Mutations in a minibinder against a Cytophagales hydrolase domain

A serine in the Gly-X-Ser-X-Gly motif typical of serine hydrolases marked the site on the target, a phospholipase/carboxylesterase/thioesterase domain-containing protein from Cytophagales. All structures and outcomes were model predictions, and none was tested experimentally.

Target: MFGQLSNSMKTHFLKVEKTARYCTLGEMNQQTRNIWIVCHGYGQLAPYFIDKFKVLEDGSTFIIAPEALSRFYLEGFSGRVGATWMTKEERESDIEDYVEYLEKLHKELTHGYPEEQFKLNILGFSQGVATVCRWAVSKKKNFDKLVLWAGIFPPDLNTDFQFSMETFQEKEVYIVYGKRDPLLKEEHLEEIELLGSKFRNLKVIIFNGKHEINEQVLNQLK

Starting binder: MKITKLEADPENDEVAKFRIEDEGKTYIVEVYTSDEKSEMKKEGEKVYLVVVRNSKGKVLFFRFVYLKEQTEDAFKKAALAVFKQYKS

Mutations were made in the 88-residue binder, and the residues they contacted belonged to the target. Each design was built on and compared with the reference, the best design so far.

The first design had leucine in place of Phe62 and lysine in place of Arg63, strand residues that had respectively touched Leu183 and hydrogen-bonded to Tyr42. Predicted affinity was essentially unchanged. Leu62 added His211, and Lys63 traded the Tyr42 bond for one to the Leu74 backbone, perhaps an even exchange.

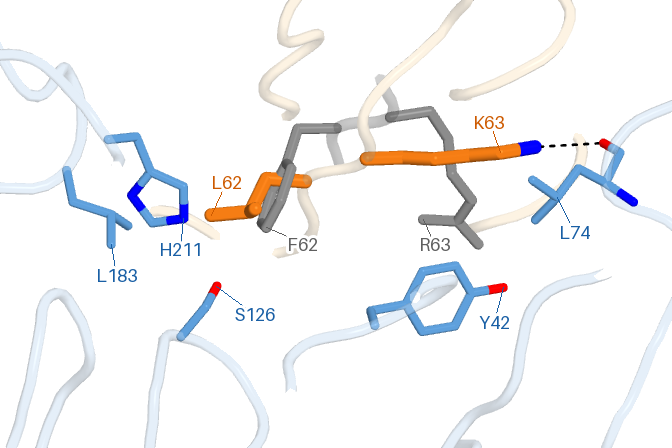
Leu62 and Lys63 near target Tyr42, Leu74, Leu183 and His211, with old side chains gray, new ones orange and target residues blue. Here and below, any dashes link polar atoms that lie close in one sampled model; the text goes by what most predictions agree on, which may be fewer bonds.

Valine came next, in place of loop residue Glu39, which had rested on Tyr48 near Asp51. Scoring suggested better binding, and the mutation was kept. Val39 met Gln44 and Arg80, while binder Ser38 gained a backbone hydrogen bond to Leu45. Removing repulsion from Asp51 probably let the loop settle.

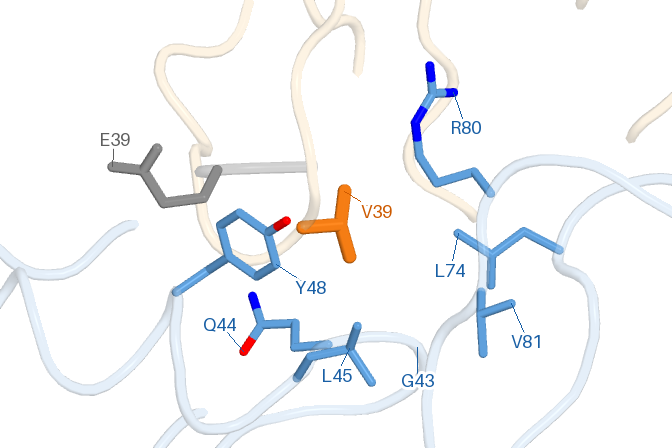
Valine in place of Glu39 near target Gln44, Tyr48 and Arg80, with the old binder laid onto the new pose.

Glutamate was then put in place of Met40, which had touched Tyr48 and made a backbone hydrogen bond to Arg80. This improved predicted binding and was carried forward. Glu40 kept only the hydrogen bond. Its charge may have suited Arg80, although no salt bridge appeared.

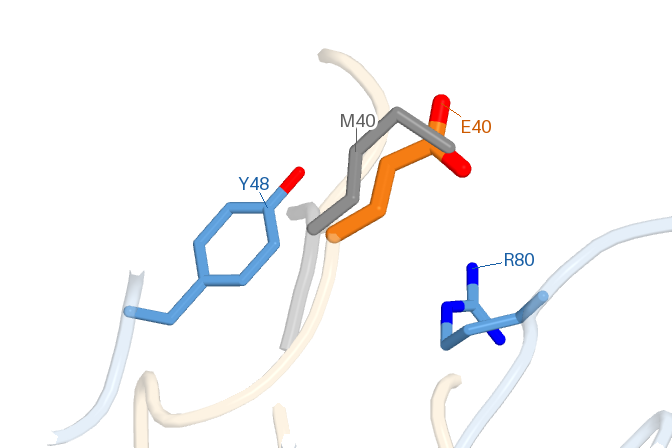
Glutamate in place of Met40 beside target Tyr48 and Arg80.

Asparagine in place of Ala81 altered a helix position without steady target contact. The model showed no real change from the reference. Asn81 likewise stayed clear of the target.

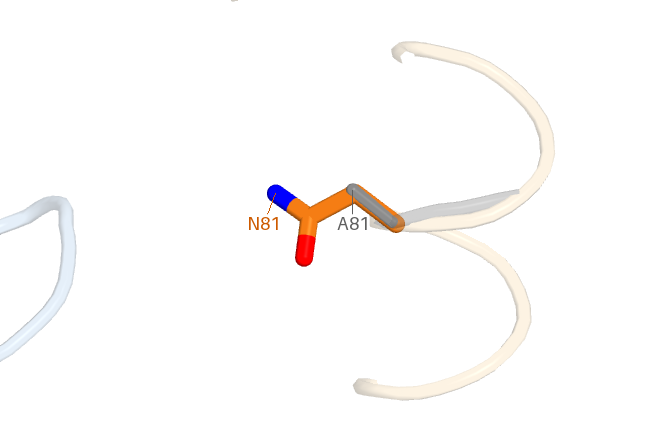
Asparagine in place of Ala81, with no target residue close enough to draw.

Another design placed histidine at Phe62 and methionine at Arg63, still the partners of Leu183 and Tyr42. Computed affinity improved, and both mutations entered the reference. His62 retained Leu183, Met63 lay against Tyr42 and Leu74, and binder Leu49 and Phe61 gained His211 and Tyr42, respectively. An uncharged chain plausibly suited the Tyr42–Leu74 surface, but neither mutation was tested alone.

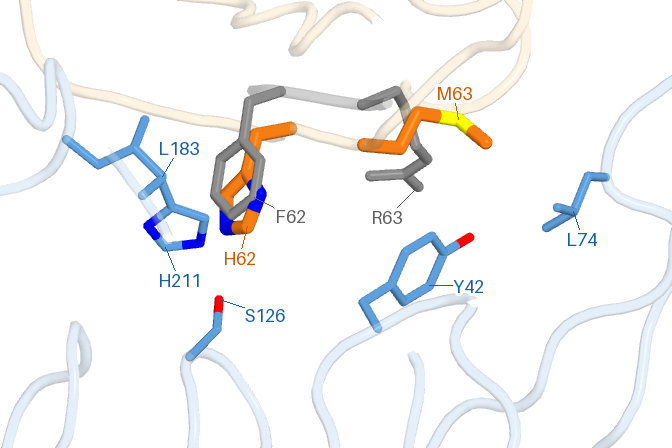
His62 and Met63 near target Tyr42, Leu74 and Leu183.

Tryptophan in place of Tyr32 enlarged a strand residue that had leaned on Pro182. Scoring pointed to similar binding. Trp32 covered the same proline, suggesting that either aromatic ring served.

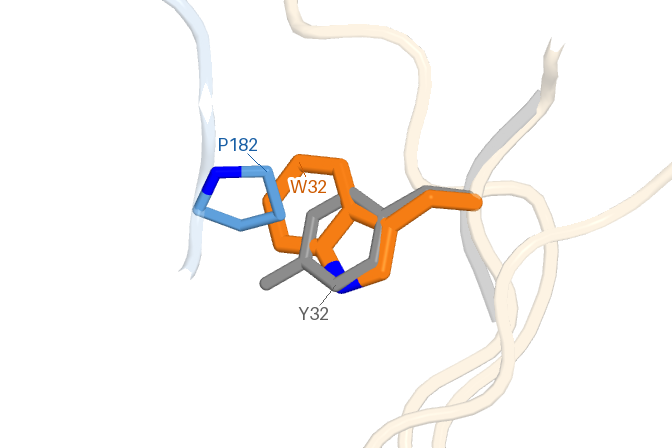
Tryptophan in place of Tyr32 beside target Pro182.

Glutamate in place of Lys37, which had only grazed Tyr48 and Lys52, was paired with serine in place of Tyr66, which had lain against Arg80. The pair weakened modelled binding. Glu37 remained peripheral, and Ser66 made a backbone hydrogen bond to Arg80, but binder Val39 lost that arginine. Serine may have supported Arg80 less well than a ring.

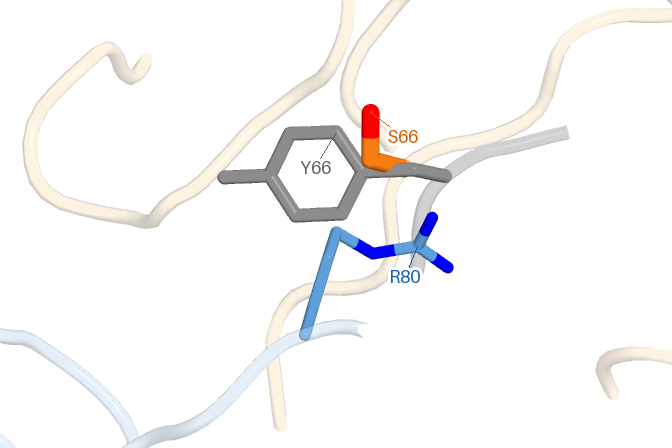
Serine in place of Tyr66 beside target Arg80.

Glutamine was tried in place of strand residue Thr33, a hydrogen-bond partner of Lys210. The prediction was level with the reference. Gln33 scarcely reached Lys210, so the bond seemed dispensable.

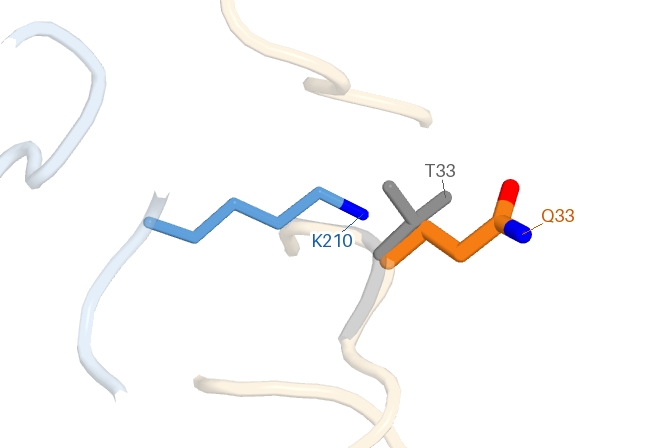
Glutamine in place of Thr33 near target Lys210.

Proline was set in place of Val39, by then in contact with Gln44, Leu45, Leu74 and Arg80. Expected affinity stayed about the same. Pro39 touched Tyr48 and Arg80, and binder Ser38 lost its Leu45 bond, a loss possibly offset by a salt bridge from binder Asp35 to Lys210.

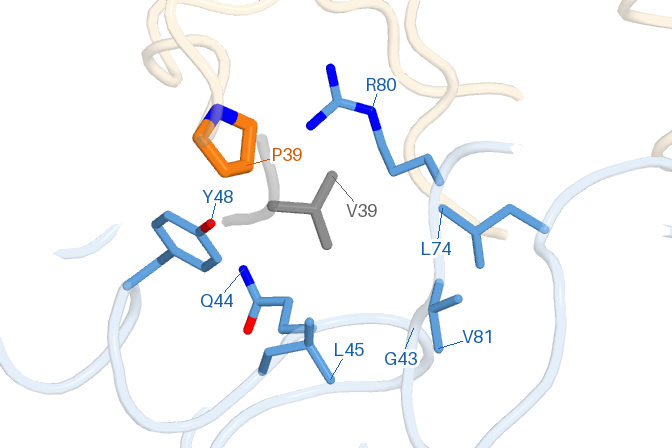
Proline in place of Val39 near target Gln44, Tyr48 and Arg80.

Valine in place of Tyr32, the ring on Pro182, accompanied glutamate in place of Lys87, a helix residue marginally near Lys88. Scoring indicated poorer binding. Glu87 remained marginal, while Val32 had no steady contact, making the uncovered proline the likelier cause.

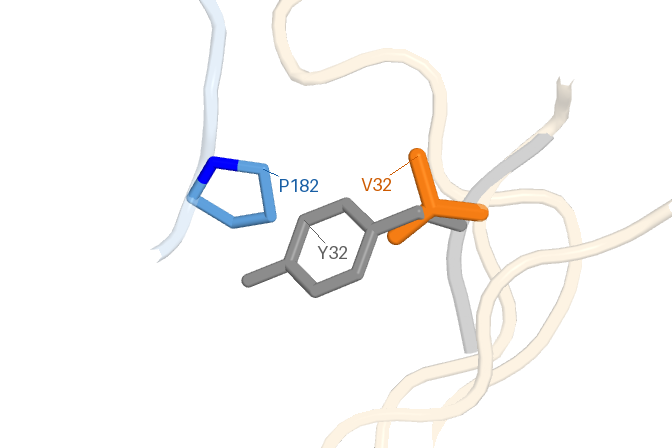
Valine in place of Tyr32 near target Pro182.

The next design had valine in place of Leu49, which had touched Pro182, Leu183 and His211, and threonine in place of Val59, another partner of Leu183. These mutations weakened predicted binding. Val49 lost steady contact, and Thr59 only brushed Leu183 and Leu184. A new hydrogen bond from binder His62 to Ser126 apparently could not replace the hydrophobic packing.

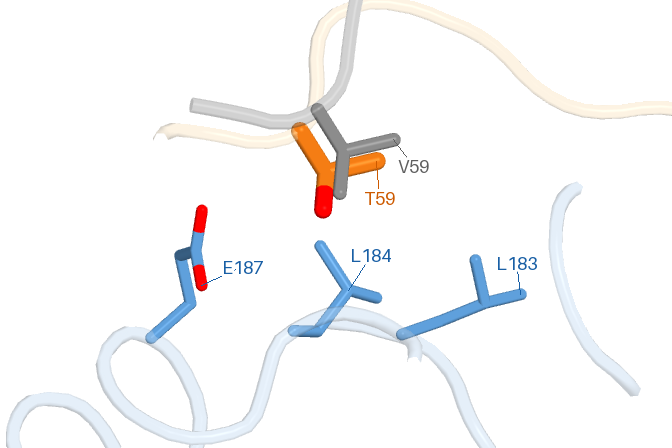
Threonine in place of Val59 near target Leu183 and Leu184.

Methionine in place of Arg53 was combined with serine in place of Met63. The strand arginine had hydrogen-bonded to the Pro182 backbone, and Met63 had covered Tyr42 and Leu74. The model showed a large regression from the reference. Met53 barely reached Lys185, and Ser63 barely reached Tyr42, so either lost interaction, or both, could have been responsible.

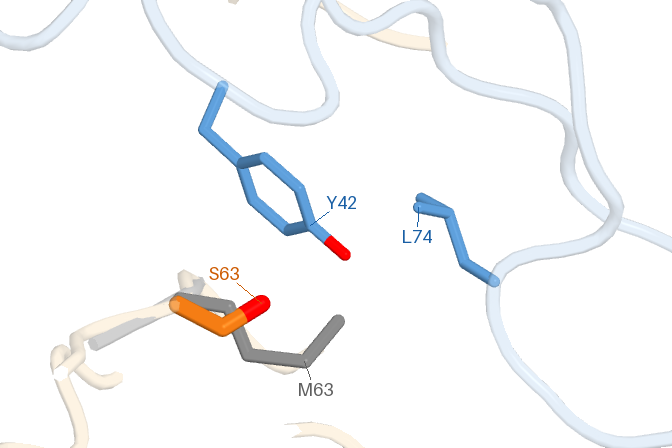
Serine in place of Met63 near target Tyr42 and Leu74.

Lysine was placed at His62, beside Leu183, and histidine at the peripheral Lys87. Predicted affinity was reduced. His87 stayed peripheral, Lys62 touched Leu183 and His211, and binder Val51 shifted from Leu183 to Pro182. A charge may have been costly on this largely nonpolar patch.

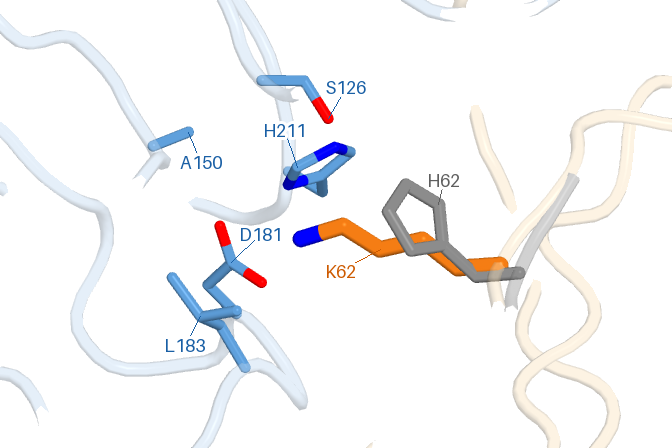
Lysine in place of His62 near target Ser126, Leu183 and His211.

Serine in place of His62 and tryptophan in place of Met63 altered the partners of Leu183, Tyr42 and Leu74. Scoring suggested much poorer binding. Those contacts persisted and Trp63 added Phe72, but binder Glu36, Leu49 and Phe61 lost Lys52, His211 and Tyr42, respectively. The bulky indole may have displaced the binder, although Ser62 could also have contributed.

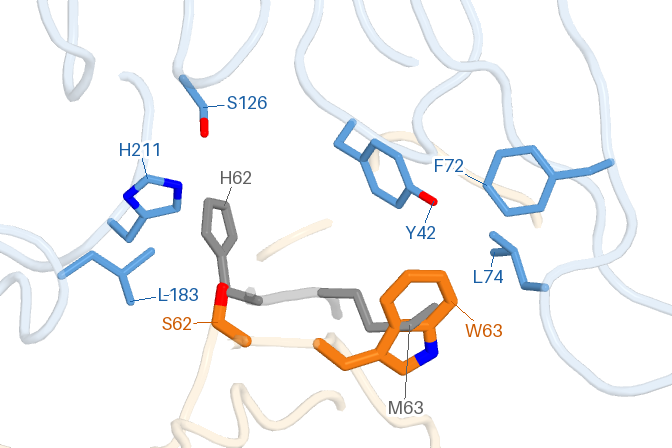
Ser62 and Trp63 near target Tyr42, Phe72, Leu74 and Leu183.

Alanine in place of Val39 trimmed the side chain facing Gln44, Leu45, Leu74 and Arg80. It had little effect on computed binding. Ala39 retained only Arg80, implying that shedding the original glutamate had mattered more than valine's packing.

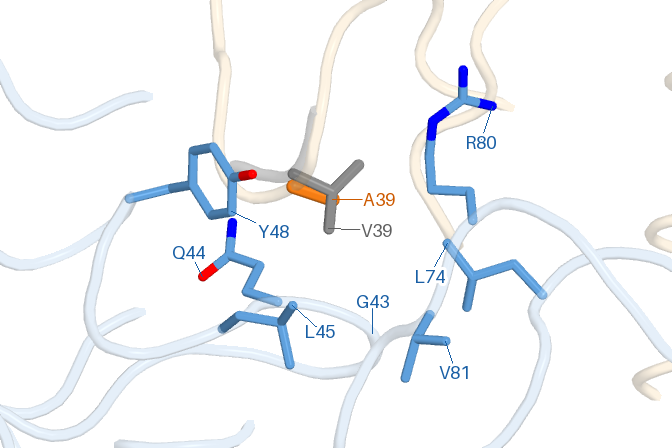
Alanine in place of Val39 near target Gln44, Leu45, Leu74 and Arg80.

Asparagine in place of Ser38 came with lysine in place of Glu40. The serine had touched Gln44 and bonded to the Leu45 backbone, while the glutamate's backbone had bonded to Arg80. The prediction fell below the reference. Both new residues met Tyr48, and Lys40 kept its bond, but Asn38 lost the serine's contacts. That loss, or a positive charge near Arg80, could explain the decline.

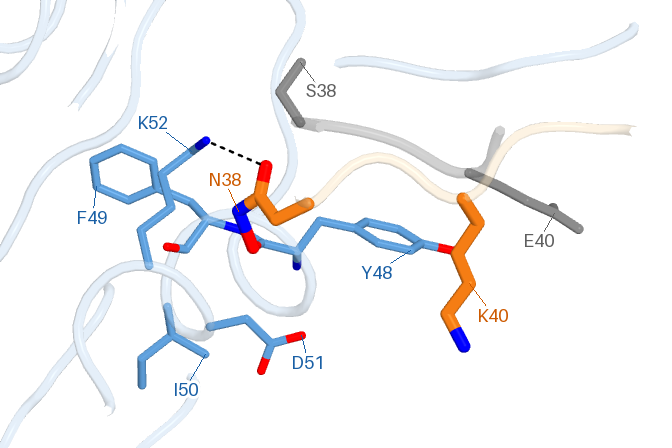
Asn38 and Lys40 with target Tyr48, Phe49 and Lys52, the old binder laid onto the new pose.

Tyrosine in place of Phe64 added a hydroxyl to a strand ring lying on His211. Modelled affinity dropped. Tyr64 hydrogen-bonded to the His211 backbone instead, which perhaps failed to repay the cost of burying a polar group.

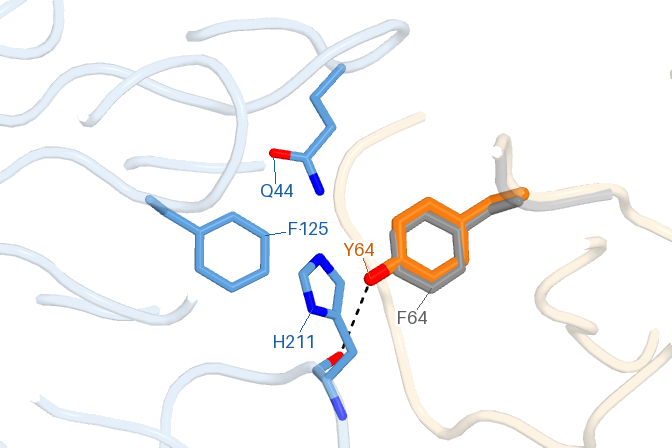
Tyrosine in place of Phe64 near target Phe125 and His211.

Proline in place of Ser38, the partner of Gln44 and Leu45, was joined by leucine in place of Phe83, a helix residue without steady target contact. Scoring suggested better binding, and both were kept. Pro38 preserved the serine's contacts, Leu83 stayed off the target, and binder Asp35 gained a salt bridge to Lys210. Proline may have stiffened the loop, but its contribution was not isolated.

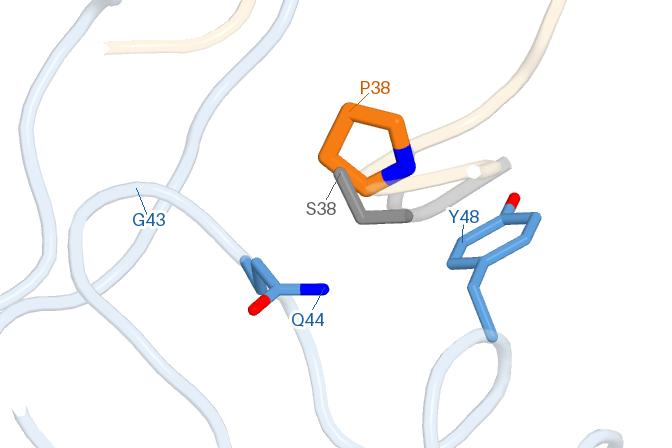
Proline in place of Ser38 near target Gly43, Gln44 and Tyr48.

This design was the best overall, carrying Pro38, Val39, Glu40, His62, Met63 and Leu83. Its interface was modelled with confidence, and its predicted binding far exceeded that of the start.

Final binder: MKITKLEADPENDEVAKFRIEDEGKTYIVEVYTSDEKPVEKKEGEKVYLVVVRNSKGKVLFHMFVYLKEQTEDAFKKAALAVLKQYKS

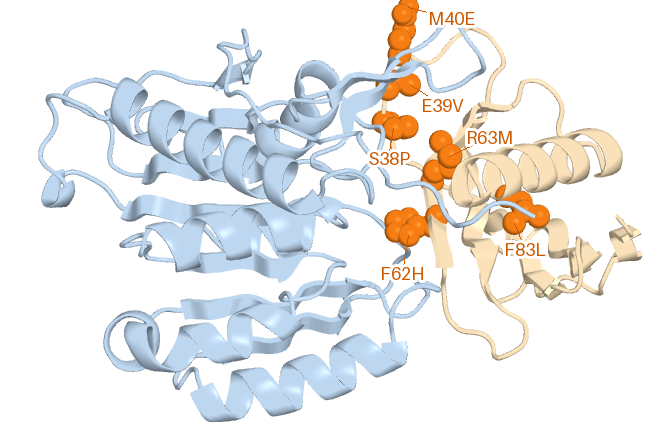
The final complex, with the target pale blue, the binder pale orange and mutated side chains as orange spheres.

Overall, the predictions favored nonpolar cover for target Pro182, Leu183 and His211, supplied by an aromatic ring at binder position 32 and by Leu49, Val59 and Phe64. They also favored His62 with Met63, the latter against target Tyr42, alongside Arg53 bonding to the target backbone and Tyr66 beside target Arg80. The binder loop fared best with Pro38 holding the backbone bond to target Leu45, a small uncharged residue at 39 and glutamate at 40. Binder positions 33 and 81 tolerated the changes tried. The predictions disfavored an acid at 39 and a hydroxyl on Phe64. On the less certain evidence of paired mutations, they also argued against shortening the packing side chains, lysine at 40 or 62, and either serine or tryptophan at 63.